A binder at this site on the YmaF-like protein of Fonticella tunisiensis faces mixed chemistry. The strands present aromatic rings beside small residues and a glutamate, while a loop near the chain's end places acidic side chains next to hydrophobic ones. Covering nonpolar surface is generally favorable, but taking water away from a charge is costly unless a polar partner replaces it.

Target sequence: MICGHTHYYEGITSCEHGHVHGFAGFTSYAPDTPGHVHYIRGVTTYNNGHVHEYCFYTCPAVPLPGGGHTHLIKGKTAYAAGHIHRMKVYSSDEIM

Starting nanobody (VHH): QVQLVESGGGLVQAGGSLRLSCAASGSSSIFRLMGWYRQAPGKQREVVATSSITGETKYADSVKGRFTISRDNDKNTVDLQMNNLKPEDTADYYCRAMELISQNRFKTYWGQGTQVTVSS

In silico complex, binder last:
Amino acid sequence: MICGHTHYYEGITSCEHGHVHGFAGFTSYAPDTPGHVHYIRGVTTYNNGHVHEYCFYTCPAVPLPGGGHTHLIKGKTAYAAGHIHRMKVYSSDEIM
Amino acid sequence: QVQLVESGGGLVQAGGSLRLSCAASGSSSIFRLMGWYRQAPGKQREVVATSSITGETKYADSVKGRFTISRDNDKNTVDLQMNNLKPEDTADYYCRAMELISQNRFKTYWGQGTQVTVSS
Repeated sequence: MICGHTHYYEGITSCEHGHVHGFAGFTSYAPDTPGHVHYIRGVTTYNNGHVHEYCFYTCPAVPLPGGGHTHLIKGKTAYAAGHIHRMKVYSSDEIM
Repeated sequence: QVQLVESGGGLVQAGGSLRLSCAASGSSSIFRLMGWYRQAPGKQREVVATSSITGETKYADSVKGRFTISRDNDKNTVDLQMNNLKPEDTADYYCRAMELISQNRFKTYWGQGTQVTVSS
């Protein structure tokens, strides 16, 4: 039984040490209460011989023109292969 | 201008099958997420299935094992194969597509819907 809604996200990490990684997934589910956040967890694409895990909360909901909301996803991957990458994207509107 | 056109709805007896199809036009980029939603009379619109550009799929629990989403990125289409249909599947079915625009933001498009009626 799933309560609340989720969001799709995807993007490309910051360029570090000469390369980037792709990432994509769905957030945790959360109720649509004022200022709510979601949790994201995943693994980047395999690039330059490695992957990075990531695990962090989104920023609070931001209303969209015309209805619905989005979340800024801003955070860091886990350390791997001697470095981290930064992630900064907006999610899709809500998926119920 | 992006347009989504659904087809394949209709009347079918319980236990039967239908295949819904959604064709997209007007976008120069491949949609990052496409999916099917449905809305029964008096209920809120709910997600049925989604398919990402990389082929990752998600399904509502109520349709797992019975419905299969597939997409063709070259044709900009997404289909929903619906098997073992139940009266509870009766709804308007809507195609949804999401494209990436500036600053890694999405723009969502909806089709006008196709009616599925499952008789007992």

All structures and binding outcomes here are computed predictions, not laboratory measurements. Numbering is sequential along each chain, with no antibody scheme. Changes are always in the binder, and each variant is built on and compared with the running best.

## Variant 1: R105Y

Q: Binder Arg105, in CDR3, rests against target Tyr90. What does R105Y do?

A: It is predicted to make little difference, so the starting design stays. Tyr105 lies against target Leu64 instead, and binder Asn104 loses its packing with target Val89 and its backbone hydrogen bond to Tyr90. Gain and losses may cancel.

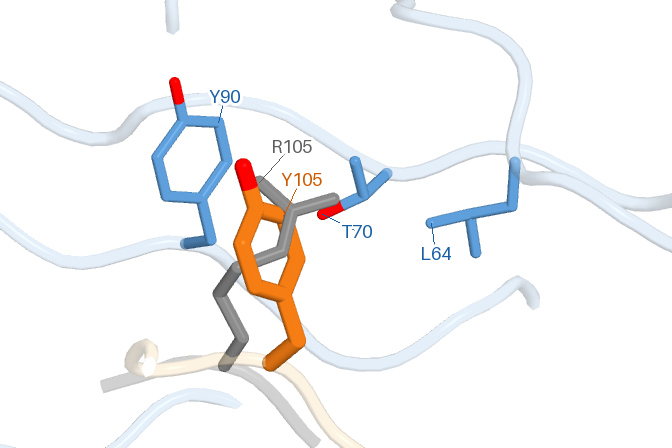
R105Y, with the old side chain gray, the new one orange, and target Leu64, Thr70 and Tyr90 blue. Only one of the repeated predictions is pictured each time, with dashes for its possible hydrogen bonds; some don't hold up in repeat predictions, and the text doesn't count them.

## Variant 2: T54Y

Q: Binder Thr54, in CDR2, has no consistent target contact. How does T54Y fare?

A: It comes out far ahead in the prediction and becomes the running best. Tyr54 reaches target Ala24, whose small side chain probably leaves room for a ring to cover the strand.

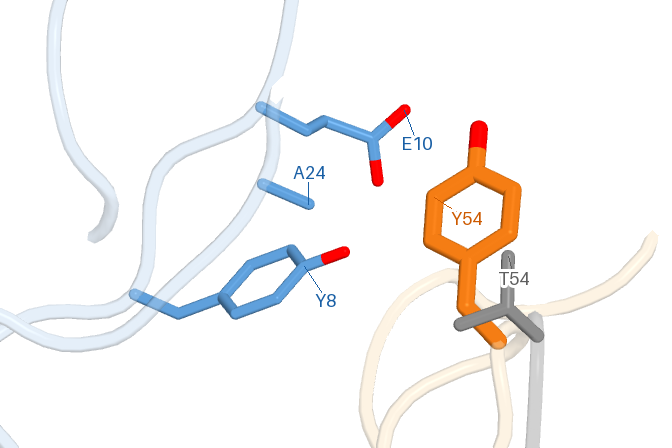
T54Y with target Tyr8, Glu10 and Ala24.

## Variant 3: S52T, Y54S, N104G

Q: Binder Ser52 and Tyr54 (CDR2) touch target Tyr8 and Ala24 respectively, and binder Asn104 (CDR3) touches target Val89. What follows from S52T, Y54S and N104G together?

A: The combination is predicted to be damaging and is dropped. Thr52 contacts target Tyr8 and Phe26, and Gly104 forms a backbone hydrogen bond with target Tyr90. Ser54 has no lasting contact, and binder Leu33 leaves target Tyr8. Losing the ring is a plausible cause, though it is not isolated.

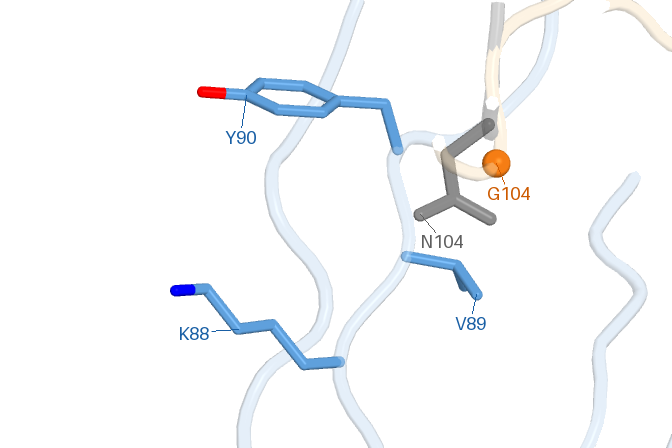
N104G with target Lys88, Val89 and Tyr90.

## Variant 4: S52G

Q: Binder Ser52 sits against target Tyr8. What happens when S52G removes its side chain?

A: The variant comes out behind in the prediction and is set aside. Gly52 only grazes Tyr8. Its CDR2 neighbors gain contacts, but others go, including binder Arg96's hydrogen bond to the target Glu94 backbone. Glycine's flexibility may let the binder settle differently.

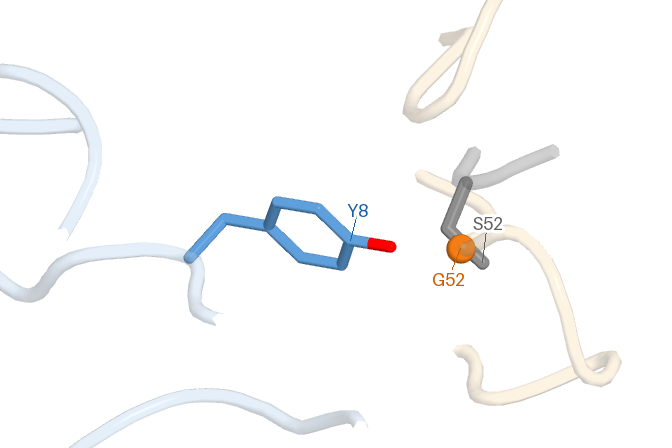
S52G with target Tyr8.

## Variant 5: T108H

Q: Binder Thr108, in CDR3, hydrogen-bonds to target Asp93. What is the effect of T108H?

A: It is predicted to be severely damaging, so threonine stays. His108 hardly meets Asp93, binder Arg96 loses its bond to target Glu94, and binder Leu33 and Met98 leave target Ile95. The bulky ring probably cannot fit where the hydroxyl does, unsettling this loop.

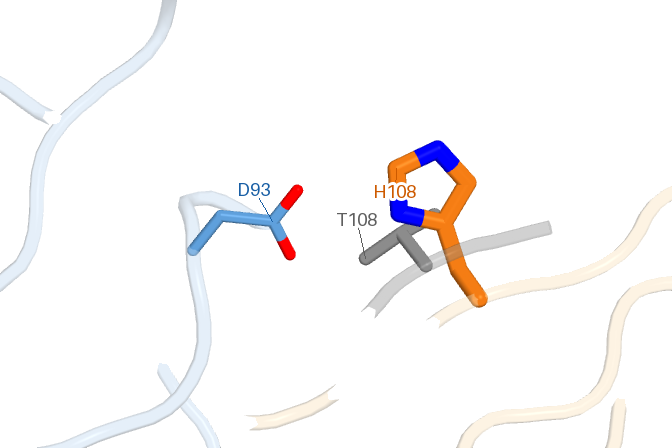
T108H with target Asp93.

## Variant 6: R96K

Q: Binder Arg96, in CDR3, forms a salt bridge with target Asp93 and a hydrogen bond to the Glu94 backbone. How does R96K compare?

A: Lysine comes out behind in the prediction and is not kept. The salt bridge survives, but the backbone bond goes, as does packing of binder Leu33 and Met98 against target Ile95. Arginine's branched head probably serves both partners in a way that an amine cannot.

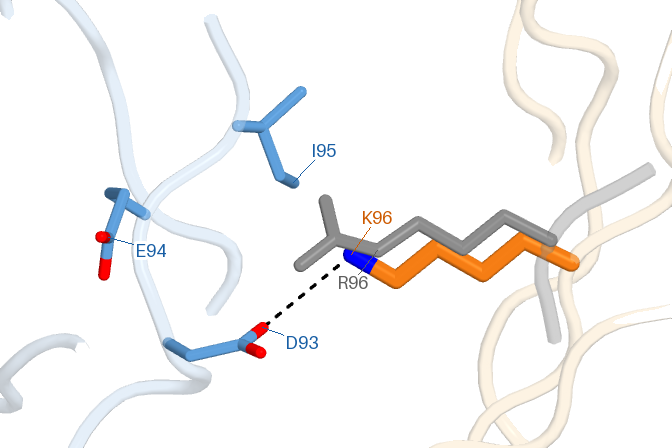
R96K with target Asp93, Glu94 and Ile95.

## Variant 7: E56L

Q: Binder Glu56, in CDR2, lies against target Phe26. What does E56L bring?

A: The change is predicted to be advantageous and joins the running best. Leu56 covers target Ala24, binder Thr50 meets target Phe26, and binder Lys58 reaches target Thr6 and Tyr29. This largely nonpolar patch likely suits leucine better than a carboxylate.

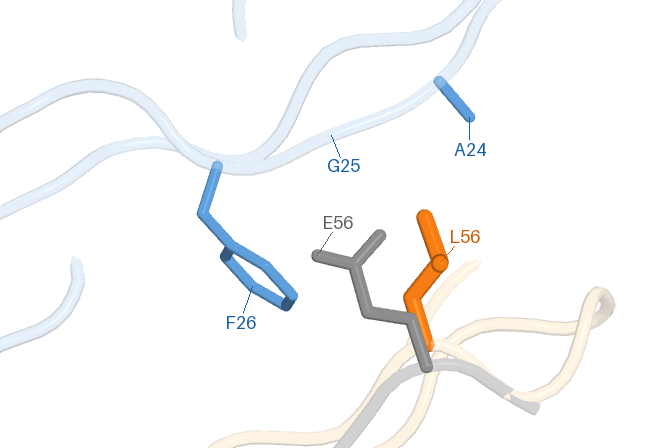
E56L with target Ala24, Gly25 and Phe26.

## Variant 8: K58L, Q103N, R105L

Q: Binder Lys58 (CDR2) contacts target Thr6, Phe26 and Tyr29. In CDR3, Gln103 has no regular partner and Arg105 now just brushes target Leu64 and Pro65. How do K58L, Q103N and R105L fare together?

A: They come out ahead in the prediction, and all are carried forward. Leu58 touches only target Phe26, Asn103 remains free, and Leu105 rests on target Tyr90. Pairing leucines with aromatic rings plausibly helps, but no single change can take the credit.

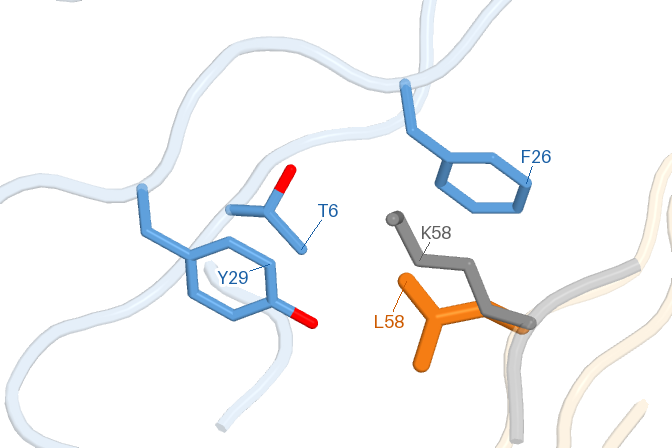
K58L with target Thr6, Phe26 and Tyr29.

## Variant 9: L58F

Q: Binder Leu58 leans on target Phe26. What comes of L58F?

A: The prediction puts it behind, and leucine remains. Phe58 touches target Thr6, Tyr29 and Ile95 as well as Phe26, so the contacts do not explain the decline.

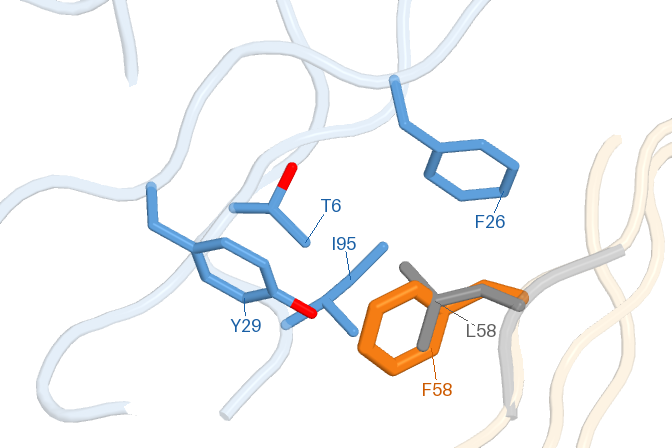
L58F with target Thr6, Phe26, Tyr29 and Ile95.

## Variant 10: T57V

Q: Binder Thr57, in CDR2, skims target Phe26. What does T57V do?

A: It comes out level in the prediction and is not adopted. Val57 is just as peripheral to Phe26, so trading a hydroxyl for a methyl probably buries little.

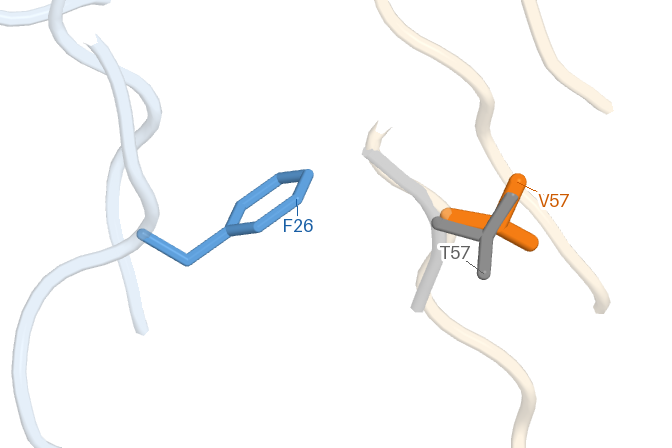
T57V with target Phe26.

## Variant 11: S52N

Q: Binder Ser52 contacts target Tyr8. Where does S52N leave the design?

A: Asparagine is predicted to be tolerated, without displacing the running best. It adds a hydrogen bond to Tyr8, and binder Leu56 gains target Gly25 and Phe26. Binder Tyr54, however, loses target Glu10 and Ala24, suggesting an even trade.

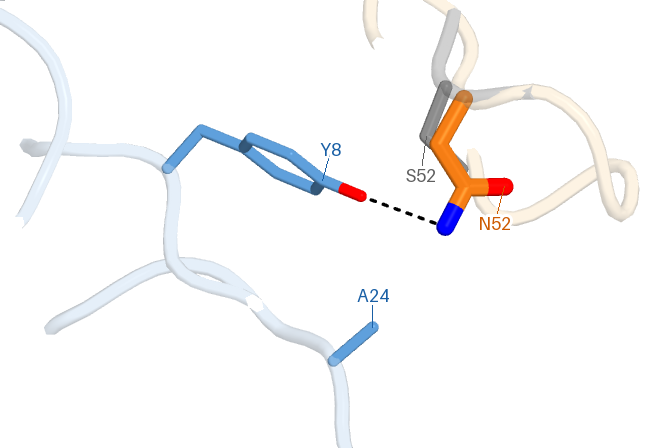
S52N with target Tyr8 and Ala24.

## Variant 12: T108S

Q: Binder Thr108 shares a hydrogen bond with target Asp93. How does T108S compare?

A: The prediction is essentially unchanged, and threonine stays. Ser108 keeps the bond, while binder Met98 regains target Ile95. The hydroxyl appears to matter more than the methyl.

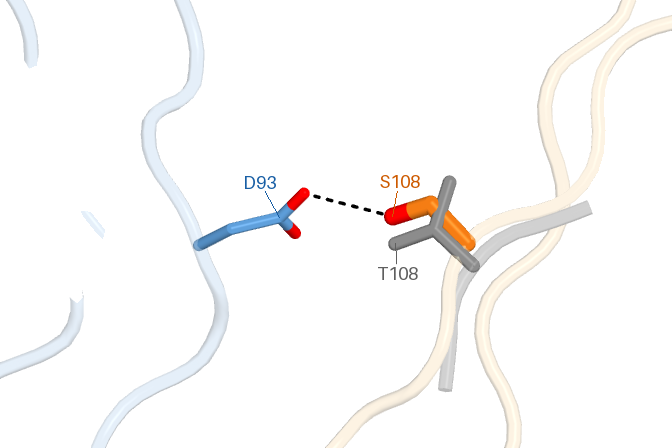
T108S with target Asp93.

## Variant 13: L33V, S52F, T108N

Q: Binder Leu33 (CDR1) touches target Tyr8 and Phe26, binder Ser52 also meets that tyrosine, and binder Thr108 bonds to target Asp93. What happens with L33V, S52F and T108N?

A: This variant falls far behind in the prediction and is discarded. The binder cannot be placed reliably, so no contacts can be read. Crowding by binder Phe52 is one possibility, but any of the changes could contribute.

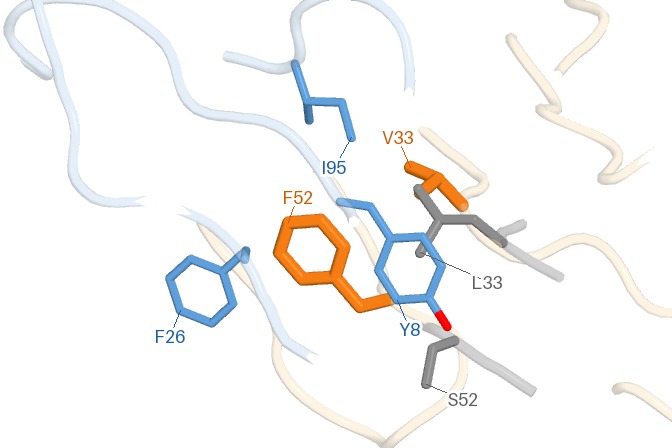
L33V and S52F with target Tyr8, Phe26 and Ile95.

## Variant 14: L33I, L105G, F106S

Q: Binder Leu33 meets target Tyr8 and Phe26. In CDR3, Leu105 covers target Tyr90, and Phe106 covers target Tyr8, Ser91 and Ser92. What do L33I, L105G and F106S do?

A: Together they are predicted to be damaging, and none is kept. Ile33 retains its partners, Gly105 makes only glancing contacts, and Ser106 touches target Ser92 and hydrogen-bonds to Asp93. Binder Leu100 gains packing, but binder Arg96 loses its salt bridge. The gains seem not to repay the lost bridge and hydrophobic cover, though the blame cannot be divided.

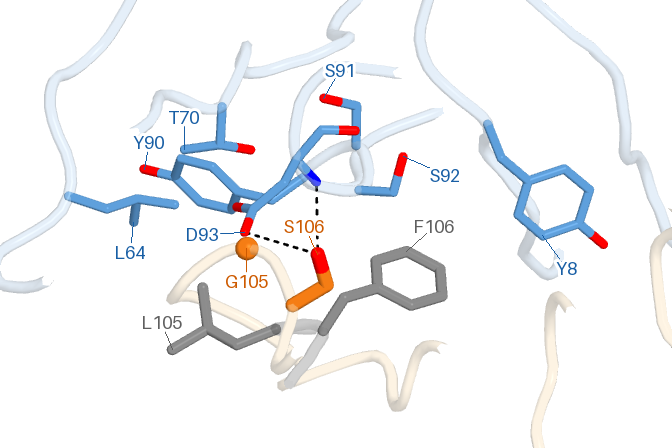
F106S and L105G with target residues including Tyr8, Tyr90, Ser92 and Asp93.

## Variant 15: S52Q

Q: Binder Ser52 rests on target Tyr8. What is the result of S52Q?

A: Glutamine comes out far behind in the prediction, so serine stays. As with asparagine, a hydrogen bond to Tyr8 forms and binder Tyr54 loses target Glu10 and Ala24. Here binder Leu56 also leaves Ala24. The longer side chain may push CDR2 off that spot.

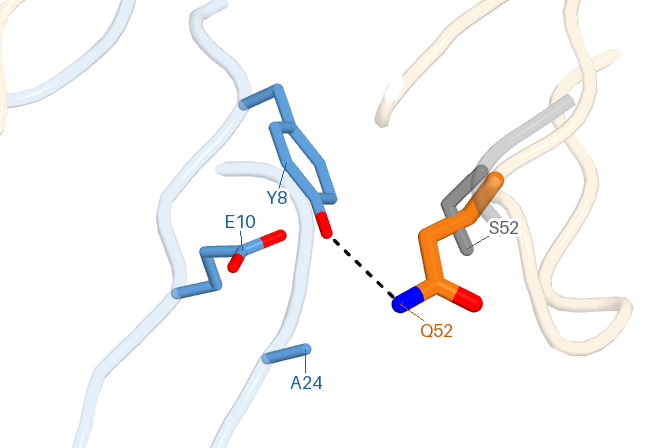
S52Q with target Tyr8, Glu10 and Ala24.

## Variant 16: F106R

Q: Binder Phe106 sits among target Tyr8, Ser91 and Ser92. How does F106R fare?

A: It is predicted to be damaging and is dropped. Arg106 trades that packing for a hydrogen bond to the target Tyr90 backbone. Binder Leu105 loses Tyr90, and binder Thr108 loses target Asp93. The ring probably helps seat the surrounding CDR3.

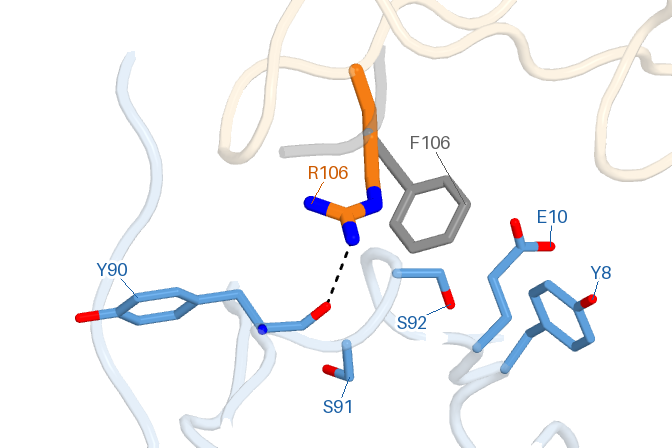
F106R with target Tyr8, Glu10, Tyr90, Ser91 and Ser92.

## Variant 17: L105I

Q: Binder Leu105 lies on target Tyr90. What follows from L105I?

A: The two are about even in the prediction, and leucine is retained. Ile105 meets the same ring, suggesting that either branching pattern fits.

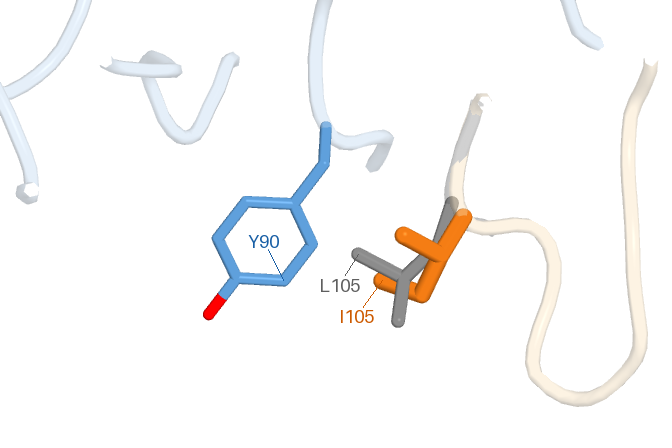
L105I with target Tyr90.

## Variant 18: L33F

Q: Binder Leu33 contacts target Tyr8 and Phe26. What does L33F do?

A: It comes out behind in the prediction and is not kept. Phe33 holds those partners and, along with binder Tyr37, reaches target Ile95. However, binder Val47 loses Ile95 and its backbone bond to target Met96, and binder Thr50 leaves target Phe26. The extra bulk may displace these neighbors.

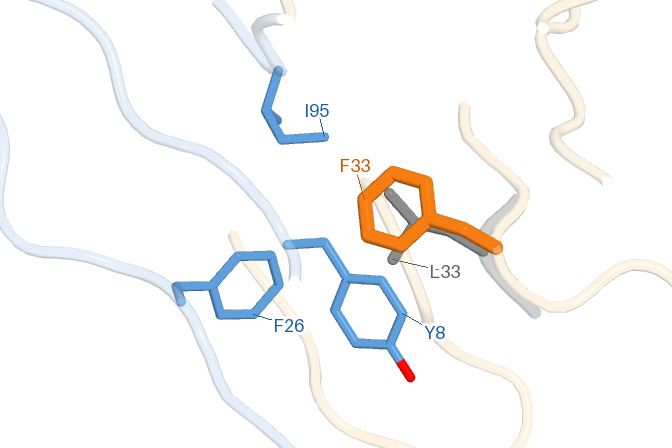
L33F with target Tyr8, Phe26 and Ile95.

## The overall best

Variant 8, carrying T54Y, E56L, K58L, Q103N and R105L, comes out far ahead of the start in the prediction, with a confidently modelled interface.

Final sequence: QVQLVESGGGLVQAGGSLRLSCAASGSSSIFRLMGWYRQAPGKQREVVATSSIYGLTLYADSVKGRFTISRDNDKNTVDLQMNNLKPEDTADYYCRAMELISNNLFKTYWGQGTQVTVSS

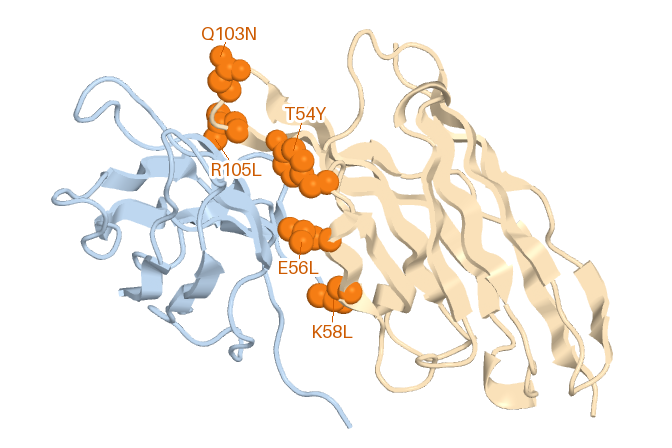
The final complex, with the target pale blue, the binder pale orange and the side chains that differ from the start as orange spheres.

## What this target wants

The predictions favor aromatic and aliphatic cover over the target's strands. The clearest gains come from binder Tyr54 and Leu56 at target Ala24. Binder Leu33 and Leu58 suit target Phe26, binder Phe106 suits the surface at target Tyr8, Ser91 and Ser92, and either leucine or isoleucine at binder position 105 suits target Tyr90.

At target Asp93, they favor binder Arg96, which also reaches the neighboring backbone, and a small hydroxyl side chain at binder position 108. Binder Arg32 pairs with target Glu10 in the model, although no variant tests it.

In the binder, the predictions argue against phenylalanine at 33 or 58, lysine at 96, arginine at 106 and histidine at 108. Position 52 does best with serine or asparagine, and poorly with glycine or glutamine. An added contact does not by itself improve predicted binding, especially when neighboring residues lose theirs.